# Design review of an antibody Fv against PilT

A glutamate on a helix of the target, the twitching motility protein PilT from Eubacteriales, lay where two heavy-chain loops of the starting antibody met. The light chain reached across the same helix to neighbouring strands bearing several aspartates. All structures and outcomes here came from a prediction model, and real binding may differ.

Target sequence: MLDYISGQKGTGKTRILTETAVYTAEQSKGNIVFVEYGSKLSKFLPFSVRHINLDDYGISSAKQLYGFFAGLCAANYDLTDIFIDTTNCKGFCENSNIDDFIDILKNLSDSVGVDIHLALSDEYSEEISYTDVA

Starting design: VH: QVQLVQSGAEVKKPGASVKVSCKGSGYTITKYHHHWVRQAPGQRLEWIGEINRYFGETYYNQKFKGRVTLTVDISASTAYMELSSLRSEDTAVYYCARNNGRFKIGSGMGVWGQGTLVTVSS VL: DVVMTQSPLSLPVTPGEPASISCRSSQSLFVMRKANLLNWYLQKPGQSPQLLIYGASNRASGVPDRFSGSGSGTDFTLKISRVEAEDVGVYYCMQDLLFQYTFGQGTKVEIK

Here is the predicted structure of the unmutated complex.
Amino acid sequence: MLDYISGQKGTGKTRILTETAVYTAEQSKGNIVFVEYGSKLSKFLPFSVRHINLDDYGISSAKQLYGFFAGLCAANYDLTDIFIDTTNCKGFCENSNIDDFIDILKNLSDSVGVDIHLALSDEYSEEISYTDVA
Amino acid sequence: QVQLVQSGAEVKKPGASVKVSCKGSGYTITKYHHHWVRQAPGQRLEWIGEINRYFGETYYNQKFKGRVTLTVDISASTAYMELSSLRSEDTAVYYCARNNGRFKIGSGMGVWGQGTLVTVSS
Amino acid sequence: DVVMTQSPLSLPVTPGEPASISCRSSQSLFVMRKANLLNWYLQKPGQSPQLLIYGASNRASGVPDRFSGSGSGTDFTLKISRVEAEDVGVYYCMQDLLFQYTFGQGTKVEIK
Repeated sequence: MLDYISGQKGTGKTRILTETAVYTAEQSKGNIVFVEYGSKLSKFLPFSVRHINLDDYGISSAKQLYGFFAGLCAANYDLTDIFIDTTNCKGFCENSNIDDFIDILKNLSDSVGVDIHLALSDEYSEEISYTDVA
Repeated sequence: QVQLVQSGAEVKKPGASVKVSCKGSGYTITKYHHHWVRQAPGQRLEWIGEINRYFGETYYNQKFKGRVTLTVDISASTAYMELSSLRSEDTAVYYCARNNGRFKIGSGMGVWGQGTLVTVSS
Repeated sequence: DVVMTQSPLSLPVTPGEPASISCRSSQSLFVMRKANLLNWYLQKPGQSPQLLIYGASNRASGVPDRFSGSGSGTDFTLKISRVEAEDVGVYYCMQDLLFQYTFGQGTKVEIK
């Protein structure tokens, strides 16, 4: 299943996403992956949460992202949750592409049976909001 | 052991300001969120605000916005709350508290200071 | 603001008996389908508050296993399986949804 948090920078989205990933790792018997562009958040994560910097793999399109995560899930049967922070994303996860990005991640989640948790920048929302994508 | 020690009781006149200190020991102050909570006589606990030096964020209860400032002196391992334009209704015990979990949502306030009585009277 | 409502507000008990305290929030506290942002505190007479339960059901370090929390979304319960004399004080639930934290009214637990 896919869910996401949206709002402007500085509303606490990254903190909520990061802290929820840590909470999930403590409560879950499955493997947890935390994904960002860059390495800003790696120092905030315990070793039980695998950190992935998408810049290391040249991921710059939704098609590449789908293939990358599908491969990750195929290599790790115990993967249960992927947490994705897009606040530093440049390109395909900008507001103009956001619906397509959400659709790709939802299709991935449905296909491989992994929960995906997303933090989205929304430069038009002054308040943080939470959405479940059915 | 992890400990929070607050500054002593204060008596203030209306219109003044108060700055309460909260010295943390046994942990790295920048790796935790710090809260301030007050309790007026016979009243429930009331959250004032939170400062998170880890993410560089500060959140205030809207009731106190404009009158409260939260800071941390990293070198002194001390958090501060300054409340300005004091009124008699601000008479309360003021607590500092640290989050229970370092990087965990909903971890609660696991470590509390002893409280600081602030009395505002004419 | 998220309004937290506790019931009962006063709870006289006999040592050795069970006790139950209800907490209701005006909106759901369940975030990302992972965490309920609801905590329980005990303030013993003359003391600072102490954390009992975080994330609705997780006991804080050093809290006896006679304390348990349950519930999800808007309805939460704190249970004490056998009340002891040291359990007297005021119990508060607190929500920390979206960084505007609010406490319930408090439930005063007293020995009869």

Numbering is sequential along each chain. Antibody residues are marked VH or VL, and all others belong to PilT. Each variant was compared with the reference, the best design up to that point.

1. Three VH swaps came together: tyrosine 54 to phenylalanine, phenylalanine 103 to isoleucine and isoleucine 105 to leucine. VH Tyr54 had rested on Phe44, VH Phe103 had grazed the target, and VH Ile105 had lain against Ile16, Glu19 and Thr20, with a backbone hydrogen bond to Glu19. The prediction was that, if these swaps went ahead, the reference would remain the better binder. No reliable complex emerged to show which swap was responsible.

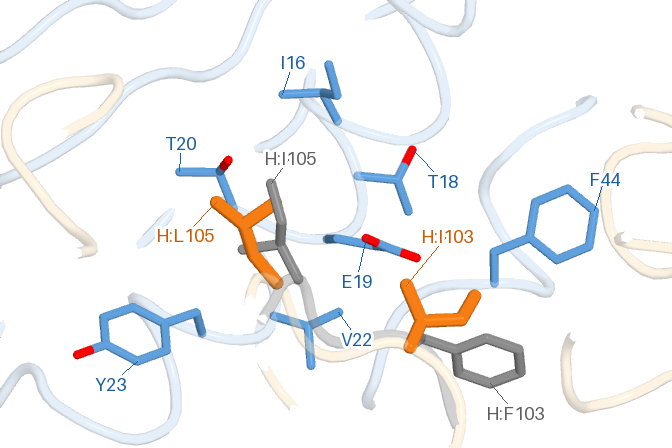
VH isoleucine 105 to leucine and phenylalanine 103 to isoleucine near Ile16, Glu19 and Val22, with old side chains gray, new ones orange and target residues blue. Dashes in these pictures mark polar contacts in a single prediction; the text goes by what most predictions agree on, which may be fewer bonds.

2. VH phenylalanine 103 to isoleucine was tried alone, replacing a CDR-H3 ring that had brushed Glu19, Val22 and Phe44. Once it was introduced, the predicted interaction weakened. The antibody could not be placed with confidence, and the ring's light contacts did not explain the loss.

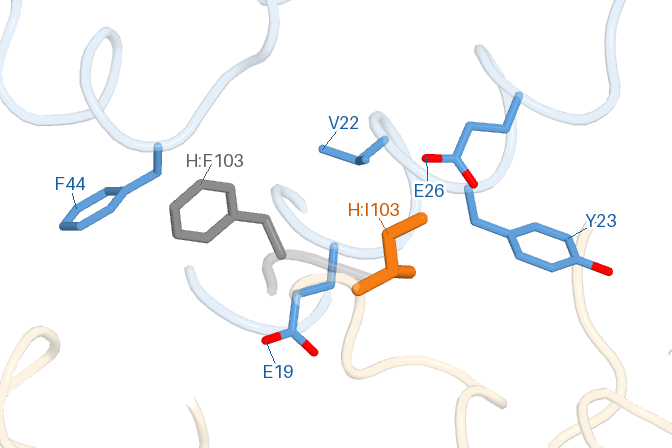
VH phenylalanine 103 to isoleucine beside Glu19, Val22, Tyr23 and Phe44.

3. VL methionine 32 to valine changed a CDR-L1 residue nestled among Leu17 and Thr20 of the helix and Asp3, Ile5, His117 and Tyr130 of the strands. With valine in place, predicted binding fell sharply. No dependable structure resulted, but a short, branched side chain probably could not fill this pocket as methionine had.

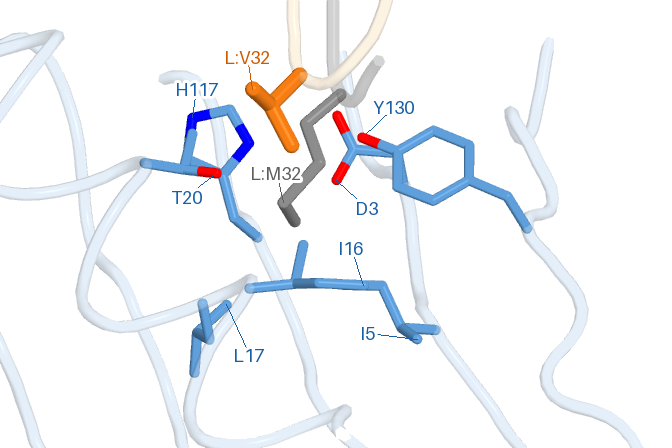
VL methionine 32 to valine among Ile5, Leu17, His117 and Tyr130.

4. VH tyrosine 59 to asparagine altered a CDR-H2 residue that had skimmed Gly10, Thr11, Gly12 and Arg15. Applied to the reference, the swap was predicted to yield a much looser binder. Its position on PilT was uncertain, and such faint contacts did not account for so large an effect.

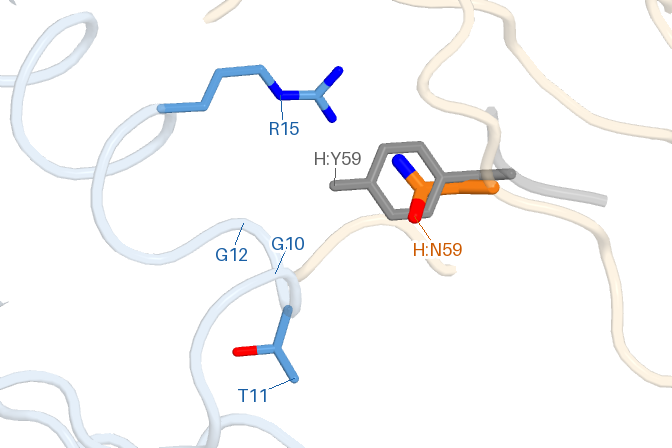
VH tyrosine 59 to asparagine near Gly10, Thr11, Gly12 and Arg15.

5. VL arginine 33 to isoleucine replaced a CDR-L1 residue that had formed salt bridges with Asp3, Asp115 and Asp132 and a hydrogen bond to the Met1 backbone. In this variant, computed recognition of PilT was far poorer than in the reference. There was no trustworthy pose, though a hydrocarbon side chain would presumably have left those aspartates without a partner.

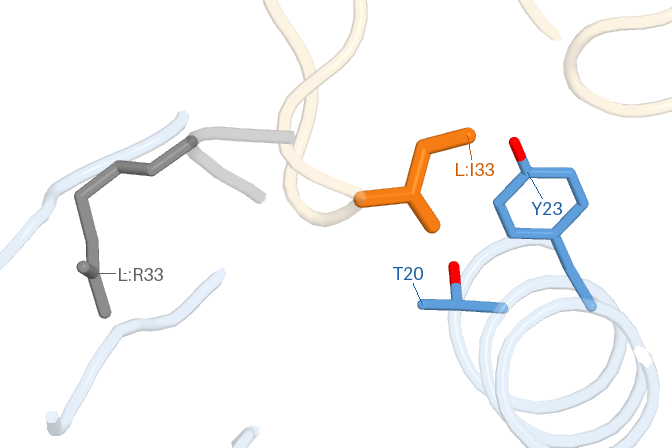
VL arginine 33 to isoleucine, with the old binder laid onto the new pose and Thr20 and Tyr23 drawn.

6. VL methionine 32 to tryptophan changed the residue in the pocket lined by Ile5, Leu17, His117 and Tyr130. Relative to the reference, modelled binding deteriorated greatly. No convincing complex formed. The double ring may have been too bulky, which, together with the valine result, suggested a pocket sensitive to size and shape.

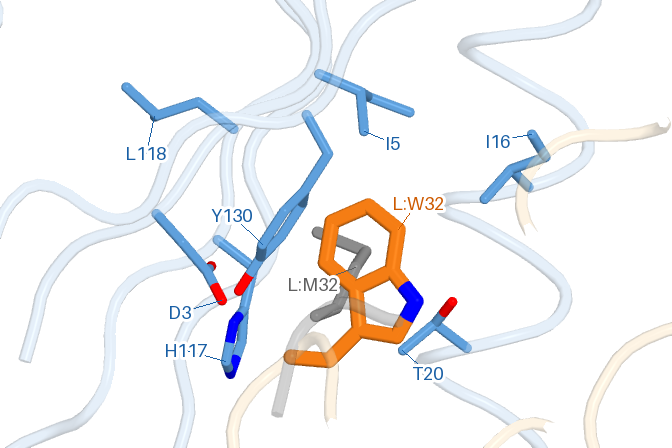
VL methionine 32 to tryptophan among Asp3, Ile5, His117 and Tyr130.

7. VL lysine 34 to glutamine replaced a CDR-L1 side chain that had run along Thr20, Thr24 and His117 and paired with Asp81 and Asp115. If this swap went ahead, the reference was expected to be the better binder by far. The new contacts could not be established. Glutamine can hydrogen-bond but cannot form salt bridges, so the missing charge was the likely cause.

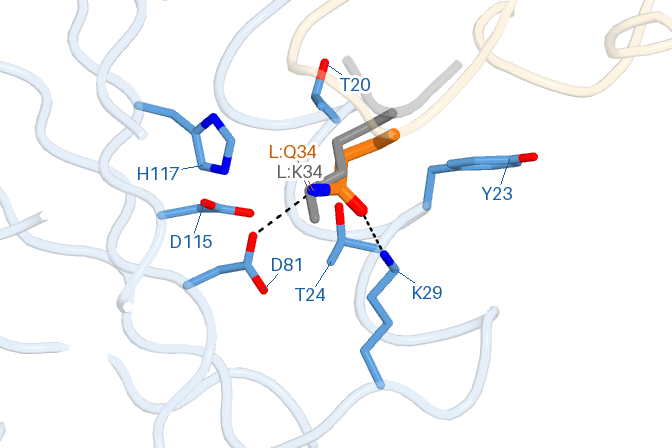
VL lysine 34 to glutamine near Thr20, Thr24, Asp81 and Asp115.

8. VH histidine 33 to tyrosine changed a CDR-H1 residue that had leaned on Arg15 and hydrogen-bonded to both Arg15 and Glu19. Once tyrosine was introduced, the predicted interaction strengthened, and this variant became the reference. VH Tyr33 kept only the bond to Glu19. Meanwhile VH Phe103 settled against Glu19 and Val22, and VH Lys104 gained a backbone hydrogen bond to Glu19. Closer seating of CDR-H3 on the helix apparently outweighed two lost salt bridges, VH Glu50 with Arg15 and VH Lys104 with Glu26.

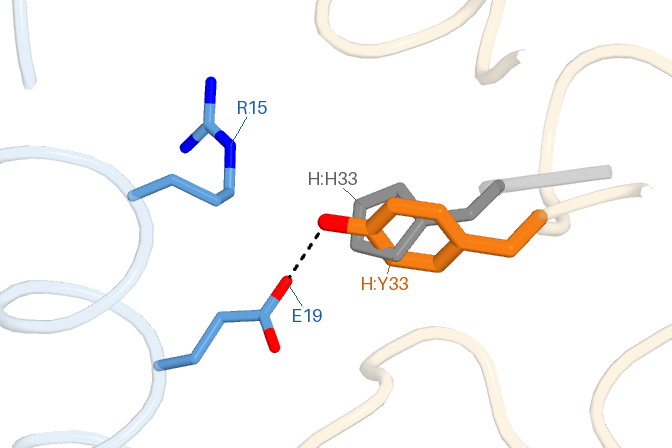
VH histidine 33 to tyrosine beside Arg15 and Glu19.

9. VH isoleucine 105 to leucine was tried alone. The isoleucine had touched Ile16, Glu19, Thr20 and Tyr23, with a backbone hydrogen bond to Glu19. With leucine in place, computed binding fell steeply. No reliable pose was obtained. Since the two residues are equal in size and similarly hydrophobic, the position of the branch probably mattered for fitting against the helix.

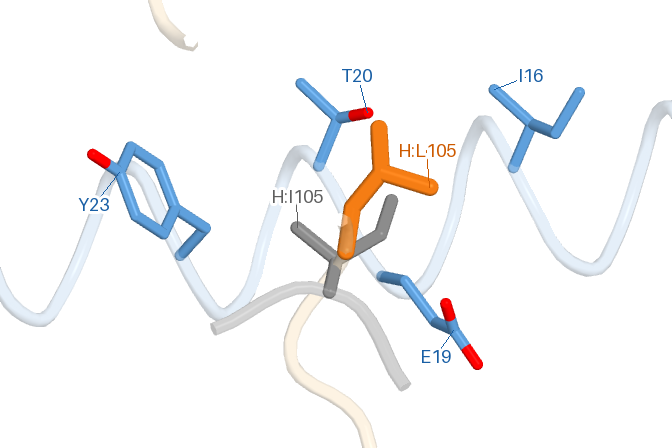
VH isoleucine 105 to leucine near Ile16, Glu19, Thr20 and Tyr23.

10. VH tyrosine 54 to tryptophan and VH phenylalanine 55 to tryptophan accompanied VL methionine 32 to serine. Both CDR-H2 rings had rested on Phe44, the second also on Arg15, while the methionine had occupied the pocket. Applied together, the swaps were predicted to yield a looser binder. Both tryptophans still met Phe44, and VH Trp55 added contact with Thr18 and a hydrogen bond to Glu19. VL Ser32 bonded to Asp3 but gave up the pocket packing, a plausible cause that this variant did not isolate.

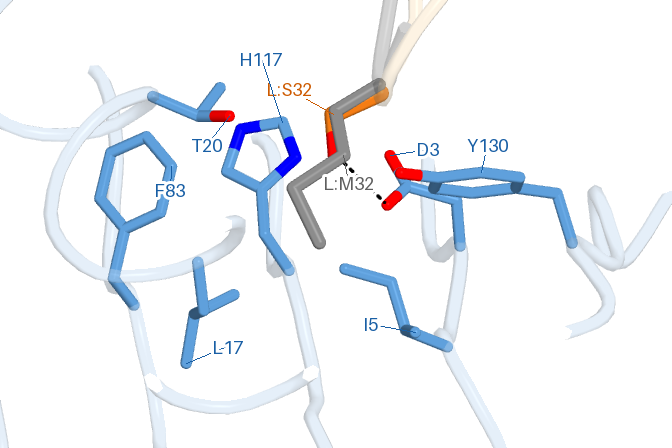
VL methionine 32 to serine among Asp3, Ile5, Leu17 and Tyr130.

11. VH tyrosine 54 to alanine came with VL arginine 33 to histidine and VL leucine 98 to isoleucine. In the reference, the tyrosine touched Phe44, the arginine touched Met1 and paired with Asp132, and the leucine met Ile128. Predicted recognition in this variant was about equal to that of the reference, which was retained. VL His33 hydrogen-bonded to Asp3, Tyr130 and Asp132, perhaps standing in for arginine as isoleucine could not. The other two new residues only grazed their partners. Renewed bonds from VH Tyr33 and VH Glu50 to Arg15 may have offset this and the contacts lost by VL Lys34 and VL Phe99.

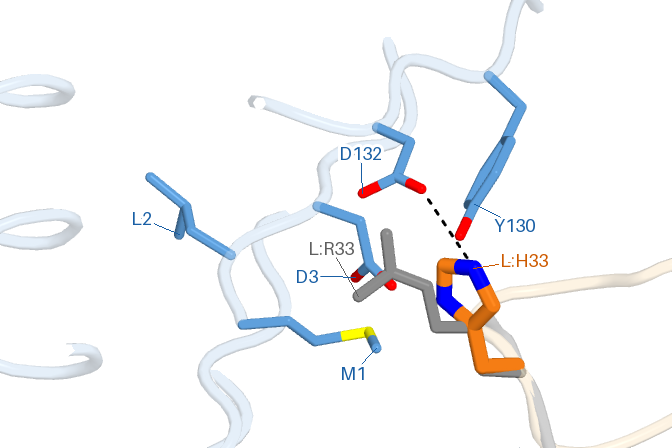
VL arginine 33 to histidine near Met1, Asp3, Tyr130 and Asp132.

12. VH phenylalanine 55 to tyrosine, VH phenylalanine 103 to isoleucine and VL methionine 32 to phenylalanine were combined. The first residue had touched Arg15 and Phe44, the second Glu19 and Val22, and the third the pocket. Relative to the reference, modelled binding improved, and all three swaps were carried forward. VH Tyr55 added a hydrogen bond to Glu19, and VH Ile103 reached Tyr23. VL Phe32 kept methionine's contacts and added Tyr4 and a backbone hydrogen bond to Tyr130, suggesting that a flat, nonpolar ring suited the pocket. No swap could be credited alone. VH Ile103, unfavorable in variant 2, may have suited its new surroundings or simply been outweighed.

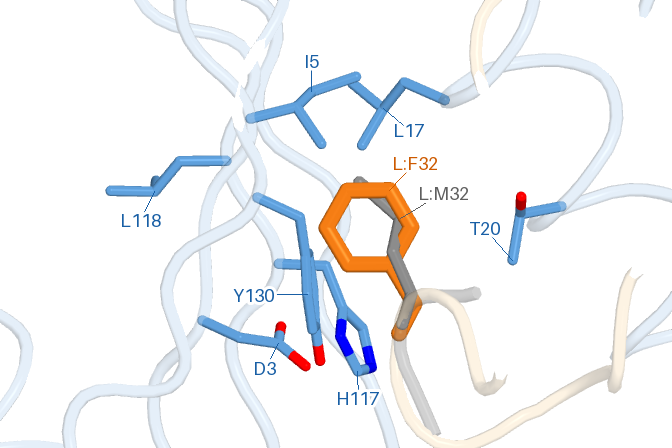
VL methionine 32 to phenylalanine among Ile5, Leu17, His117 and Tyr130.

13. VL glutamine 100 to proline changed a CDR-L3 residue with no consistent target contact. If it went ahead, the reference was predicted to be outperformed, so this variant took its place. Proline also stayed clear of PilT, but VL Leu97 met Ile16, VH Tyr59 shifted from Gly12 to Gly10, and VH Tyr54 bonded to the Lys43 backbone. VL Phe32 lost its bond to Tyr130, and VL Phe99 left Gly12. Proline restricts the backbone, so it may have acted indirectly by shaping the loop.

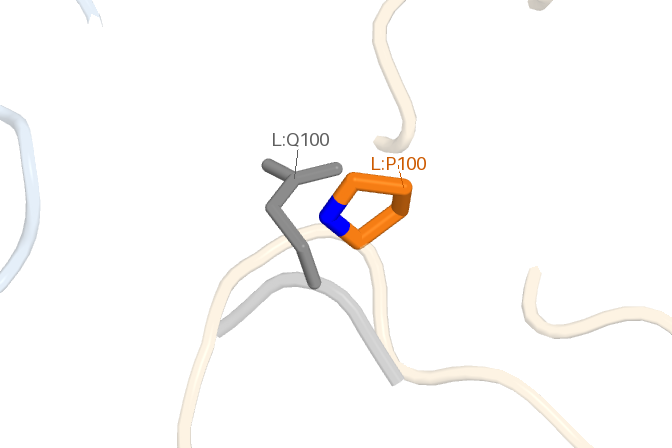
VL glutamine 100 to proline, with no target residue close enough to draw.

14. VH glutamate 57 to aspartate, VH isoleucine 105 to asparagine and VL phenylalanine 32 to tyrosine came together. The glutamate had paired with Arg15, the isoleucine had lain on Glu19 and Tyr23, and the phenylalanine had filled the pocket. Once these swaps were introduced, the predicted interaction weakened greatly. No credible complex was available to separate their effects. A shorter reach to Arg15, a polar amide against the helix and a hydroxyl in the pocket could each have contributed.

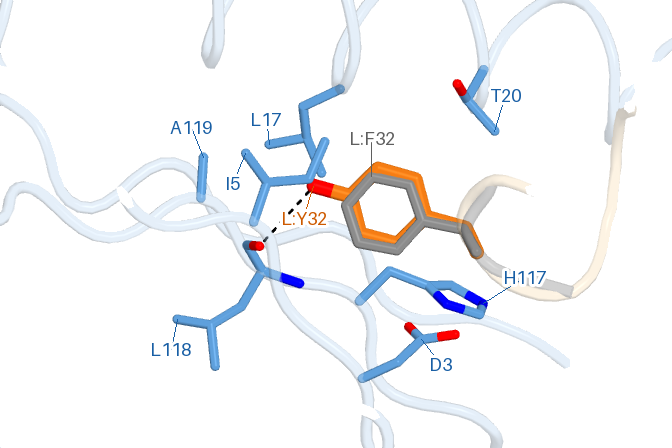
VL phenylalanine 32 to tyrosine among Asp3, Ile5, Leu17 and His117.

Variant 13 was the best overall, with a confidently modelled interface and predicted binding far better than that of the start. It carried VH histidine 33 to tyrosine, VH phenylalanine 55 to tyrosine, VH phenylalanine 103 to isoleucine, VL methionine 32 to phenylalanine and VL glutamine 100 to proline.

Final design: VH: QVQLVQSGAEVKKPGASVKVSCKGSGYTITKYYHHWVRQAPGQRLEWIGEINRYYGETYYNQKFKGRVTLTVDISASTAYMELSSLRSEDTAVYYCARNNGRIKIGSGMGVWGQGTLVTVSS VL: DVVMTQSPLSLPVTPGEPASISCRSSQSLFVFRKANLLNWYLQKPGQSPQLLIYGASNRASGVPDRFSGSGSGTDFTLKISRVEAEDVGVYYCMQDLLFPYTFGQGTKVEIK

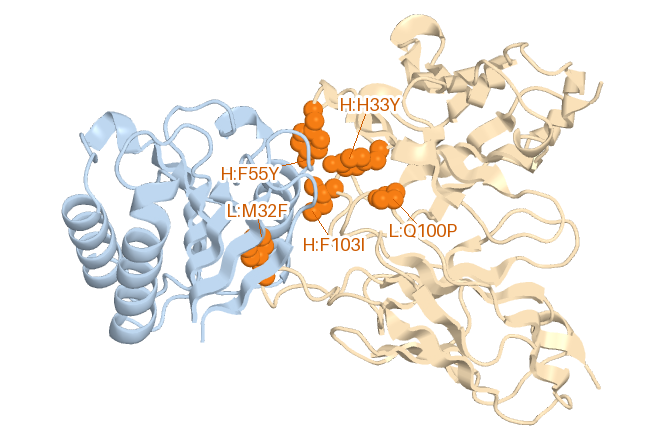
The final complex, with PilT pale blue, the antibody pale orange and side chains that differ from the start as orange spheres.

On the helix, the predictions favored surrounding Glu19 with hydrogen bonds, through tyrosines at VH 33 and 55 and backbone bonds at VH 104 and 105. They favored isoleucine at VH 105 and tyrosine at VH 59, where leucine and asparagine respectively were costly. Isoleucine at VH 103 was supported only alongside other swaps.

On the light chain, they favored a pocket-filling nonpolar residue at VL 32, methionine or phenylalanine. Valine and tryptophan were disfavored there, as were combinations containing serine or tyrosine. The nearby aspartates were best served by lysine at VL 34 and a hydrogen-bond donor at VL 33, arginine or possibly histidine, while glutamine at the former and isoleucine at the latter were swaps to avoid. Just outside the interface, the predictions preferred proline to glutamine at VL 100.